Nanobody design against the ribonuclease P protein component

The binder covers a patch of the ribonuclease P protein component from Eubacteriales where a helix lies beside several strands. Tyrosines and small aliphatic side chains offer nonpolar surface there, alongside positively charged lysines and arginines.

Target sequence: MTRTTALTENREFKRAYARGKTRAGKYLAVYCFRNRRNAGVNRYGLTVSKKVGNAVQRNRAKRLLRESLRLLEPRMKTGYDLVLVARTRILGARCQQVQSAMEEIFTEFGLIEGPRHD

Starting nanobody (VHH): QVQLVESGGGLVQAGDSLRLSCAASGRTSDDLNMGWFRQAPGKERERVASIIDLIDFTDYADSVKGRFTISRDNAKRTLYLQMNTLKPEDTAVYYCAARYNGDYDYWGQGTQVTVSS

This is the structural model for those sequences.
């Protein structure tokens, strides 16, 4: 699990938002910034839509993102800063639904091969 | 599809203020990323300010930081740019732009702002 690390500075989030490419799906939006300093790794920020104000709900949304990301990480290309923003619909989703939506976005960015379903 | 129409440009004196508006219609939502761009004669179009309402993010070009304020009224589907302490260097056509994915794909026709010394 050395292929990912957390974004730690607000500046890094702002750069992804301002200069990165974005894709939105049913449960989340992703901001993807190519960072040549990320040799062999990706860096991730997880956050939640401002419309989710309840602390319990916000923590659940982040947990769903984190669990889904952990499952997809081994298949991802490296060299990117990624900020994942949970949308309110994520609160009604199961982890597998979030993982599928996340995989679809990452596939559209060219960060992984298409879904592994048969 | 999203349609964008700018208004509020005009001729003003250095030091004046202007407020630009951008009316958005069509398929709009709070995860639509929006921004203001400008293009002066003979120059490339540059980003002035951007807003991501989903996460309360705003960002500004260094040349306008502290003078310009971007904001959005989702109920009215309107994006604003409050431009204070205008300088002749701010003279340009100002464009409202939006995206759901990738790069900015939706653009208004632009509104002229001219700041005389």
């Amino acid at each position: 699990m050395t292929r990912t690390t957390a974004l730690t500075e607000n500046r890094e989030f702002k750069r992804a938002y301002a200069r990165g490419k974005t894709r939105a799906g049913k449960y989340l939006a992703v901001y993807c910034f190519r960072n040549r300093r990320n040799a062999g790794v990706n860096r991730y920020g997880l956050t939640v839509s401002k419309k989710v104000g309840n602390a319990v709900q916000r923590n659940r949304a982040k947990r769903l993102l984190r669990e889904s990301l952990r499952l997809l990480e081994p298949r991802m290309k490296t060299g990117y800063d990624l900020v994942l923003v949970a949308r309110t619909r994520i609160l009604g989703a199961r982890c597998q639904q979030v993982q599928s939506a996340m995989e679809e976005i990452f596939t559209e960015f060219g960060l992984i091969e298409g879904p592994r379903h048969d | 599809q999203v349609q964008l129409v700018e208004s509020g440009g005009g001729l003003v004196q250095a030091g004046d203020s202007l407020r630009l508006s951008c009316a958005a219609s069509g398929r709009t939502s709070d995860d639509l990323n929006m921004g203001w761009f400008r293009q002066a004669p003979g120059k490339e179009r540059e980003r002035v300010a951007s807003i991501i309402d989903l996460i309360d993010f705003t960002d500004y070009a260094d040349s306008v930081k502290g003078r310009f304020t971007i904001s959005r009224d989702n109920a009215k589907r309107t994006l604003y740019l409050q431009m204070n302490t205008l300088k002749p260097e701010d003279t340009a056509v100002y464009y409202c732009a939006a995206r759901y994915n990738g790069d900015y794909d939706y653009w208004g026709q632009g509104t002229q702002v001219t700041v005389s010394s």

Residues are numbered sequentially along each chain, without an antibody numbering scheme. All structures and binding outcomes here are computational estimates, and none has been measured. Each round is compared with the parent, the best design so far.

In the starting binder's CDR1, Asp30 and Asp31 form salt bridges with target Lys51 and Arg87, respectively. CDR2 sets Ile52, Leu54, Ile55 and Phe57 against the surface around target Tyr17, Tyr31 and Val85, while CDR3 runs along the target from Gly20 to Ala24.

Round 1 combines N33Y, D53P and D103Y, and comes out behind in the prediction. Binder Asn33 hydrogen bonds to target Tyr31, whereas Tyr33 lies against target Tyr17 and Ala18. Proline at binder position 53 gives up a salt bridge to target Lys50, and the backbone hydrogen bond moves to Lys51. Binder Tyr103 finds no steady partner, and Asn101 loses its bond to the target's Ala24 backbone. The lost polar contacts may outweigh the new packing.

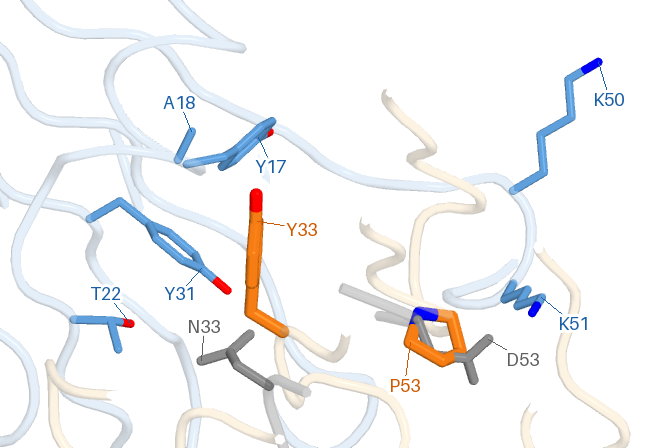
N33Y and D53P near target Tyr17, Ala18, Tyr31, Lys50 and Lys51, with old side chains gray, new ones orange and target residues blue. Dashes in these pictures mark polar contacts in a single prediction; the text goes by what most predictions agree on, which may be fewer bonds.

Round 2 tries N33W, L54N and D103Q, which together are predicted to be severely damaging. The variant cannot be placed reliably, so its contacts are unknown. In the parent, Leu54 rests on target Ser49 and Val85. A polar asparagine may suit that spot poorly, and tryptophan may be too large at binder position 33, but neither effect is isolated.

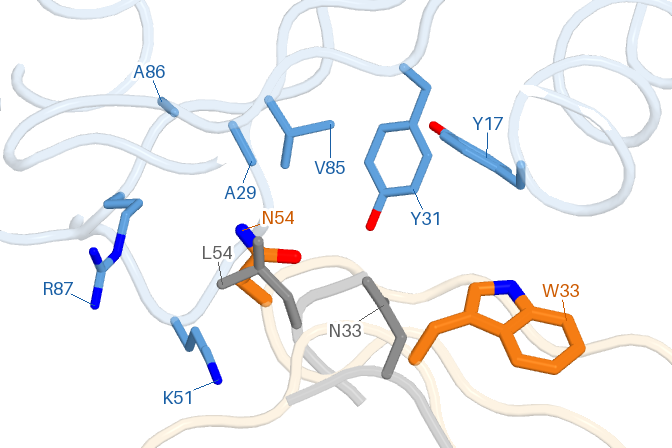
L54N and N33W, with target Tyr17, Tyr31, Val85 and Arg87.

Round 3 makes the single change I52V, which is predicted to be tolerated, with no gain. Binder Ile52 touches target Tyr17 and Tyr31, while valine, a carbon shorter, reaches only Tyr31. This parent seems able to spare that packing, and it stays in place.

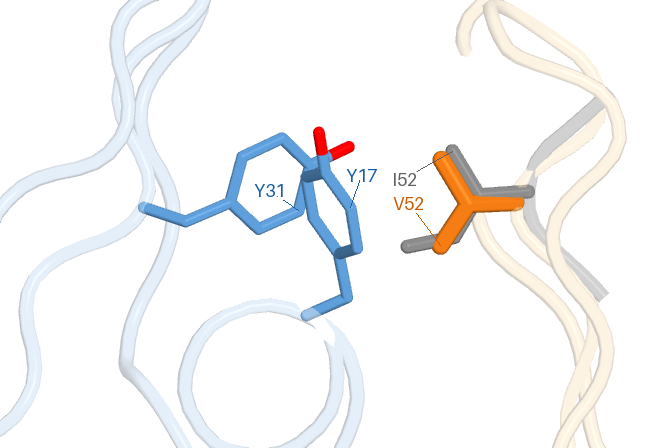
I52V beside target Tyr17 and Tyr31.

Round 4 introduces D30Y, D31V and D59Y, and the modelled interaction stays about as strong. The CDR1 salt bridges disappear: binder Tyr30 leans on target Arg87, and Val31 has no lasting contact. Binder Tyr59 and Arg47 engage target Ala18, while Leu54 and Ile55 leave target Val85 and Ile55 picks up target Thr47. Gains and losses appear to cancel, and nothing is kept.

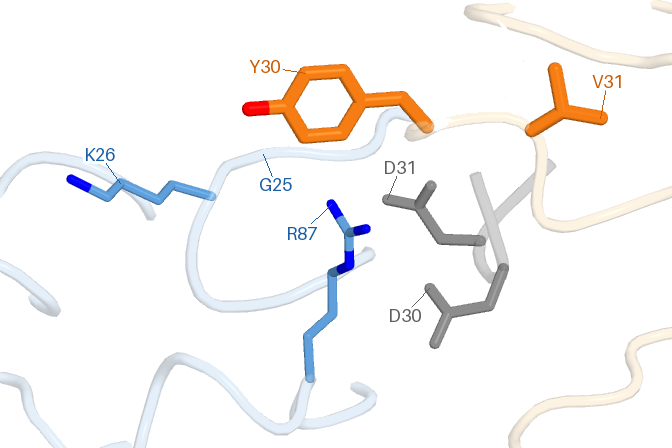
D30Y and D31V near target Gly25, Lys26 and Arg87, with the old binder laid onto the new pose.

Round 5 tests D30W, which comes out level with the parent in the prediction and is not adopted. The salt bridge to target Lys51 goes, and the tryptophan settles on nothing. Packing against target Val85 and Arg23 is lost too. The contacts do not explain why this costs so little.

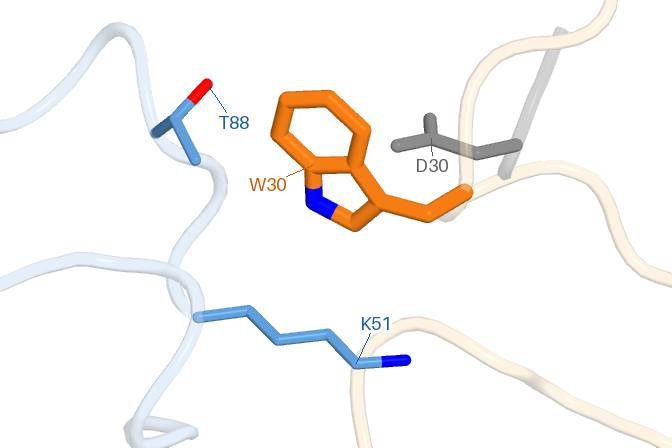
D30W, with target Lys51 and Thr88.

Round 6 takes D30Y alone, and predicted binding is essentially unchanged. The tyrosine only grazes target Arg87, in place of the aspartate's salt bridge with target Lys51. As in rounds 4 and 5, that bridge seems to contribute little, as is common for ion pairs exposed to water. The parent stands.

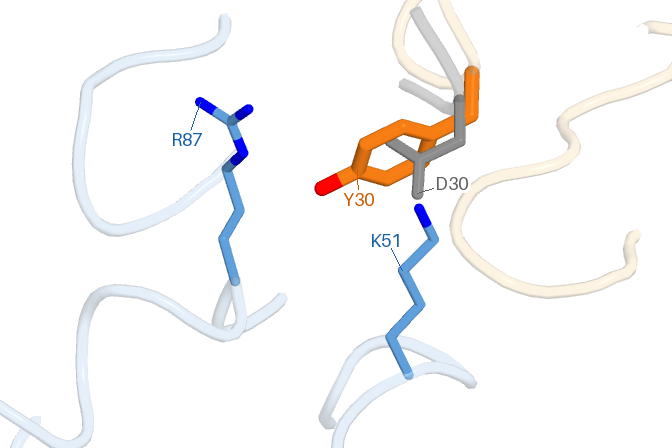
D30Y, with target Lys51 and Arg87.

Round 7 brings together I52W, F57Y and N101E, and is predicted to destabilize the complex greatly. No dependable pose emerges. In the parent, Ile52 and Phe57 both meet target Tyr17, and Asn101 lies along target Arg23 and Ala24. A bulky indole at binder position 52 could crowd the target's tyrosines, although the other changes may share the blame.

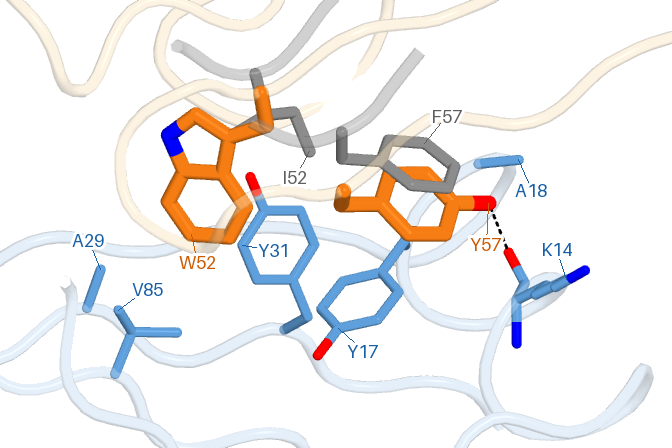
F57Y and I52W among target Lys14, Tyr17, Ala18 and Tyr31.

Round 8, with D53Q, F57Y and D103Q, is predicted to bind more weakly. Neutral Gln53 on the binder loses the salt bridge and backbone hydrogen bond to target Lys50 and merely brushes Lys51. Binder Tyr57 keeps target Lys14 and Tyr17 but not Ala18, and Gln103 has no stable partner. CDR3 also loosens at target Thr22 and Ala24. As in round 1, removing acidic side chains near a basic surface is a plausible cost.

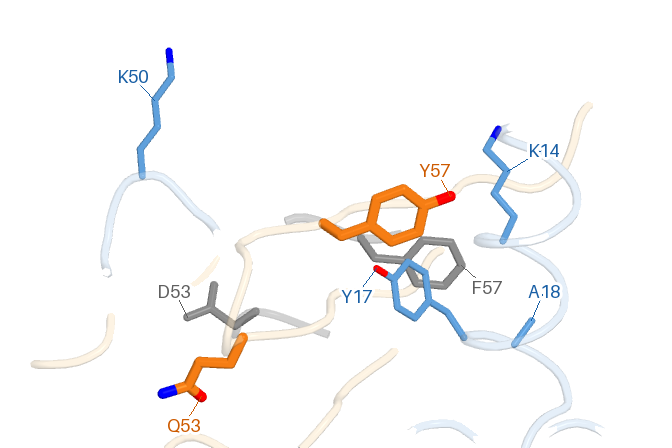
F57Y and D53Q, with target Lys14, Tyr17, Ala18 and Lys50.

Round 9 makes I52Y, and the modelled interaction gets much weaker. The binder has no trustworthy placement, and here a single change is responsible. Since valine is tolerated in this parent, the likely reading is that the space against target Tyr17 and Tyr31 is too tight for an aromatic ring, which also fits round 7.

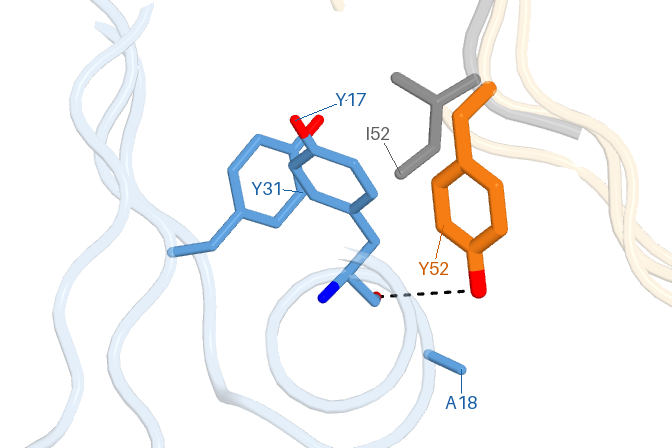
I52Y near target Tyr17, Ala18 and Tyr31.

Round 10 tries I55P, which is predicted to be damaging. The proline keeps the isoleucine's contacts with target Tyr17 and Val85 and adds Tyr31, while binder Leu54 gains contacts with target Tyr31 and Arg87. These contacts do not account for the result. Proline restricts the backbone and removes its amide hydrogen, so strain in CDR2 is one possibility.

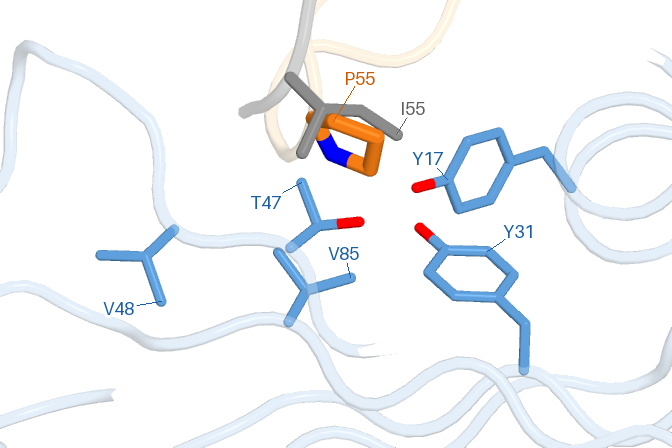
I55P among target Tyr17, Tyr31, Thr47 and Val85.

Round 11 combines N33Y, D103Y and Y104E, and is predicted to bind more tightly. Binder Tyr33 trades the hydrogen bond to target Tyr31 for packing on Tyr17 and Ala18 in the target helix. Binder Tyr103 rests against target Lys21, which the aspartate hardly reached, and position 104 makes no steady contact before or after. Binder Leu32 now settles on target Thr22 and Ala24, with a backbone hydrogen bond to target Tyr31. In exchange, binder Asp31 loses its bridge to target Arg87, and Phe57 leaves target Ala18.

The closer fit of CDR1 may explain the gain, though no change can be credited alone. Round 1 also contains N33Y and D103Y, so the difference points to harm from D53P, help from Y104E, or both. All three changes pass into the new parent.

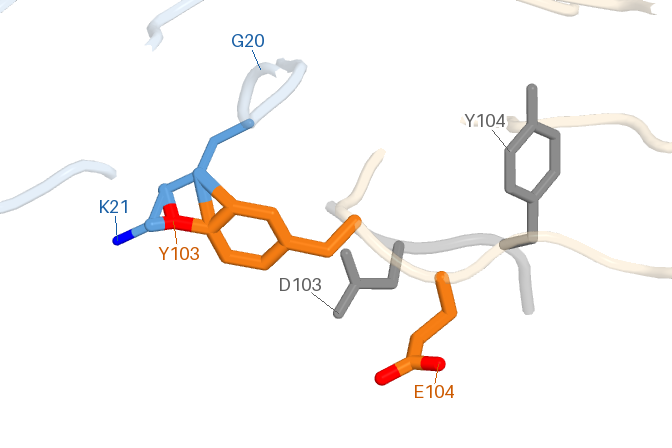
D103Y and Y104E, with target Gly20 and Lys21.

Round 12 adds D30E, which is predicted to be advantageous. In the parent, Asp30 now pairs with target Arg87, and glutamate preserves that salt bridge. Its extra methylene may let the charges meet with less strain, though the contacts show no clear gain, and binder Asp53 loses a salt bridge to target Lys51. D30E is carried forward.

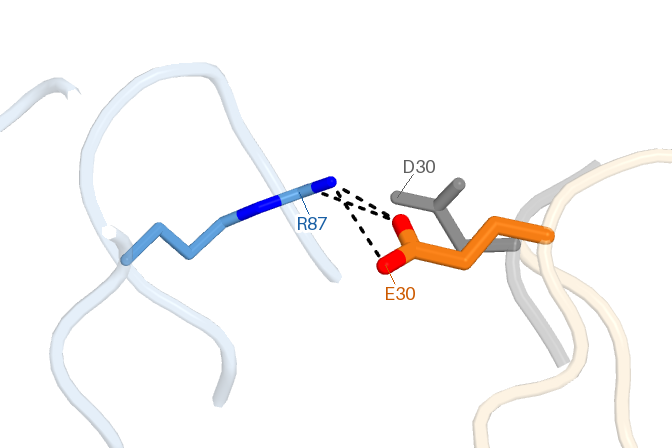
D30E beside target Arg87.

Round 13 returns to I52V, which comes out behind in the prediction. Valine holds target Tyr17 but lets go of Tyr31. Binder Arg99 loses a hydrogen bond to target Thr22, while Ile55 gains target Val85. The same change is neutral in round 3, so the rearranged interface seems to depend more on the full reach of isoleucine.

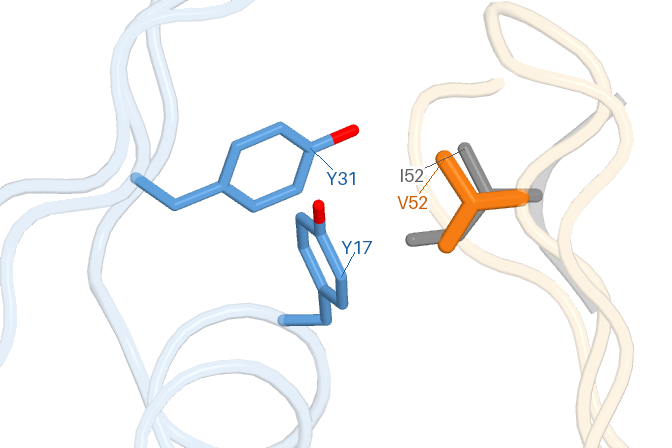
I52V, with target Tyr17 and Tyr31.

Round 14 tests I55T, and the variant is predicted to bind far more weakly. Binder Ile55 sits against target Tyr17, Thr47 and Ser49, whereas threonine touches Thr47 and Val85. Binder Asp56 also loses its packing and salt bridge with target Lys51, although Tyr103 regains target Lys21. A smaller, more polar side chain probably anchors this part of CDR2 less well.

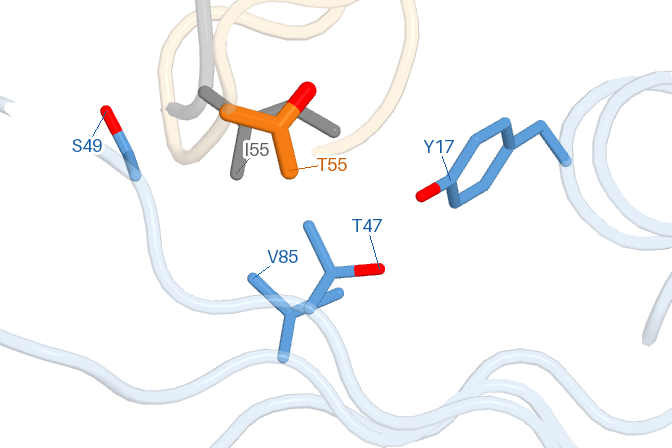
I55T among target Tyr17, Thr47, Ser49 and Val85.

Round 15 makes Y33L, which is predicted to destabilize the complex severely. Leucine retains target Ala18 but loses Tyr17, and the binder shifts. Its Leu32 comes away from target Thr22, Ala24 and Tyr31, and new contacts from its Glu30 and Asp31 do not compensate. This suggests that the tyrosine helps position CDR1 in a way that a merely hydrophobic side chain cannot.

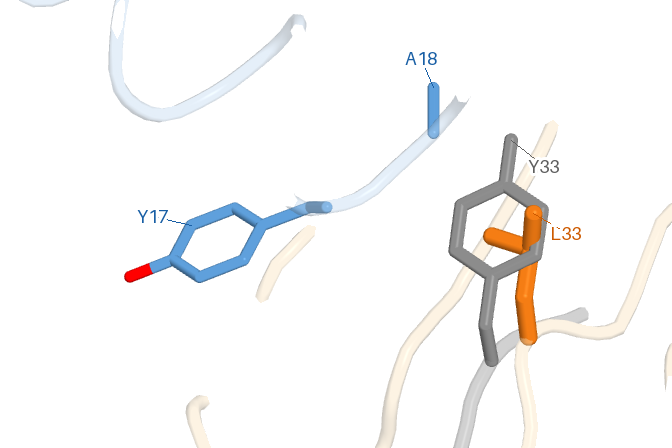
Y33L beside target Tyr17 and Ala18.

Round 16 introduces N101R, and the modelled interaction gets much weaker. Binder Asn101 touches target Ala24 and hydrogen bonds to its backbone. Arginine instead makes a backbone bond with target Thr22 and lies against target Arg23, bringing positive charges together. The pose moves, and binder Leu32 again loses its contacts. Repulsion and added bulk are both likely contributors.

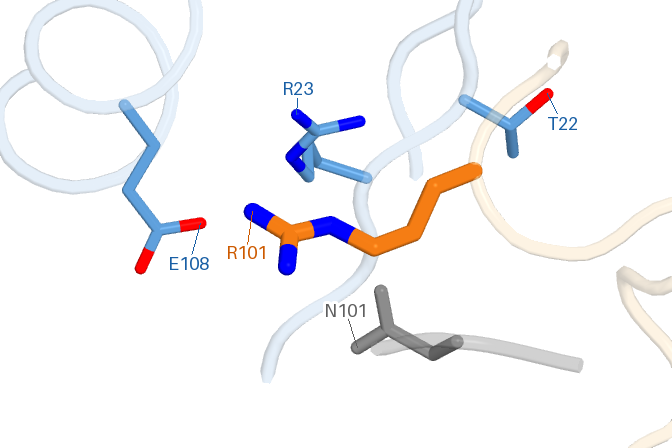
N101R near target Thr22, Arg23 and Glu108, with the old binder laid onto the new pose.

Round 17 revisits I55P, which falls far behind in the prediction. No reliable arrangement is found to show what becomes of the packing on target Tyr17, Thr47 and Ser49. Proline is unfavorable in both parents, consistent with CDR2 needing a backbone shape that it cannot easily supply.

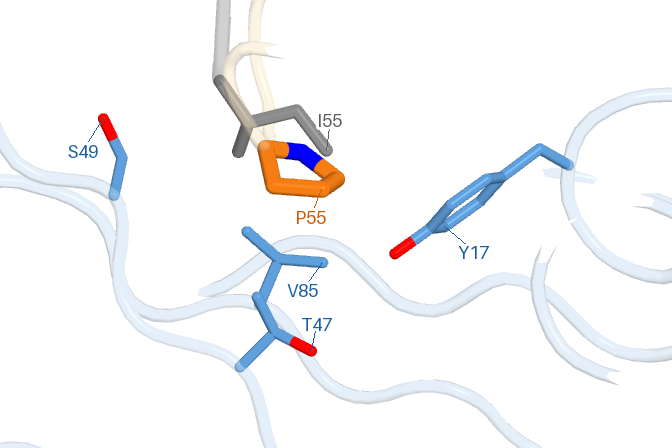
I55P, with target Tyr17, Thr47, Ser49 and Val85.

Round 18 combines I52V, I55L and R99W, and is predicted to be highly damaging. The binder's position is left uncertain. In the parent, Arg99 hydrogen bonds to target Thr22 and to the backbone of target Tyr17, Ala18 and Gly20, a network that tryptophan could hardly reproduce. However, I52V is already unfavorable alone and position 55 is sensitive, so the share due to R99W is unknown.

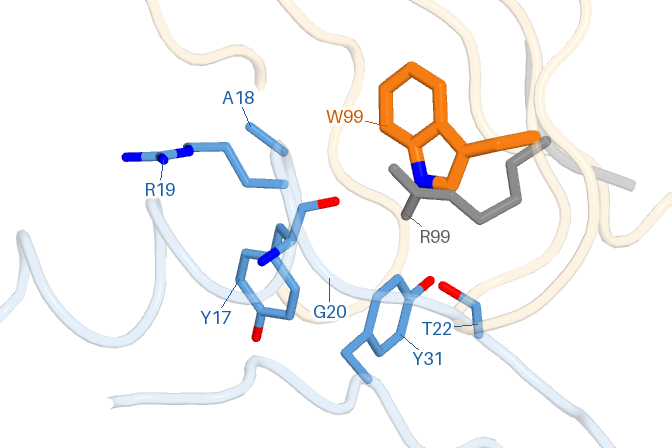
R99W near target Tyr17, Ala18, Gly20 and Thr22, with the variant laid onto the earlier design's pose.

Round 19 tries L32G, and the variant is predicted to bind much more weakly. Glycine has no side chain to lay on target Thr22 and Ala24, and the backbone bond to target Tyr31 passes to binder Asp31. The binder shifts, with its Glu30 switching from target Arg87 to Lys51 and its Ile55 leaving target Thr47. Lost packing and a more flexible loop probably both matter.

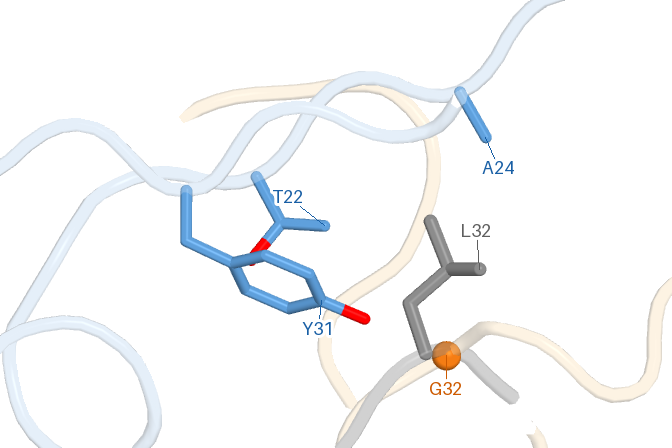
L32G, with target Thr22, Ala24 and Tyr31.

The best design overall is that of round 12, carrying D30E, N33Y, D103Y and Y104E. It comes out far ahead of the start in the prediction, with moderate confidence in its modelled interface.

Final sequence: QVQLVESGGGLVQAGDSLRLSCAASGRTSEDLYMGWFRQAPGKERERVASIIDLIDFTDYADSVKGRFTISRDNAKRTLYLQMNTLKPEDTAVYYCAARYNGYEDYWGQGTQVTVSS

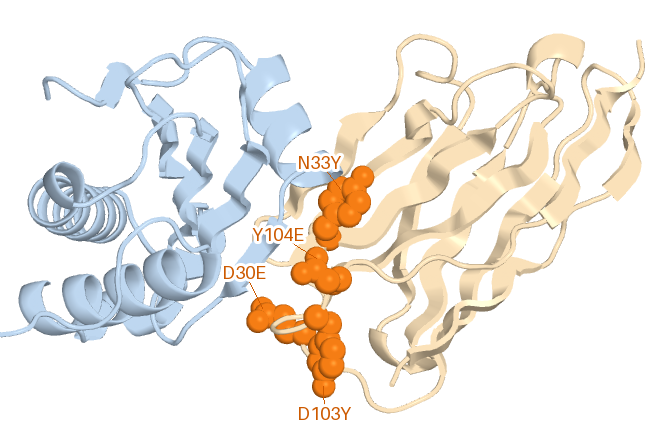
The whole final complex, with the target pale blue, the binder pale orange and side chains that differ from the start as orange spheres.

The predictions favor a binder that fits closely around target Tyr17 and Tyr31. In CDR1, that means leucine at position 32 to cover target Thr22 and Ala24, and tyrosine at 33 against the target helix. In CDR2, it means isoleucine at both 52 and 55. Binder Leu54 and Phe57 extend this nonpolar surface, though neither is tested alone.

Around that core, the predictions favor acidic side chains facing the target's positive charges. Binder Glu30 pairs with target Arg87, and the best design also pairs its Asp56 with target Lys51 and its Asp59 with target Lys14, while retaining Asp53. In CDR3, Arg99 and Asn101 supply hydrogen bonds to the target backbone. Binder Tyr103 and Glu104 have no steady contact in the final model, and their individual value is unresolved.

The changes to avoid, by these predictions, are aromatic rings at binder position 52 (and valine, once the other changes are in place), proline or threonine at 55, glycine at 32, leucine at 33, and arginine at 101 beside target Arg23.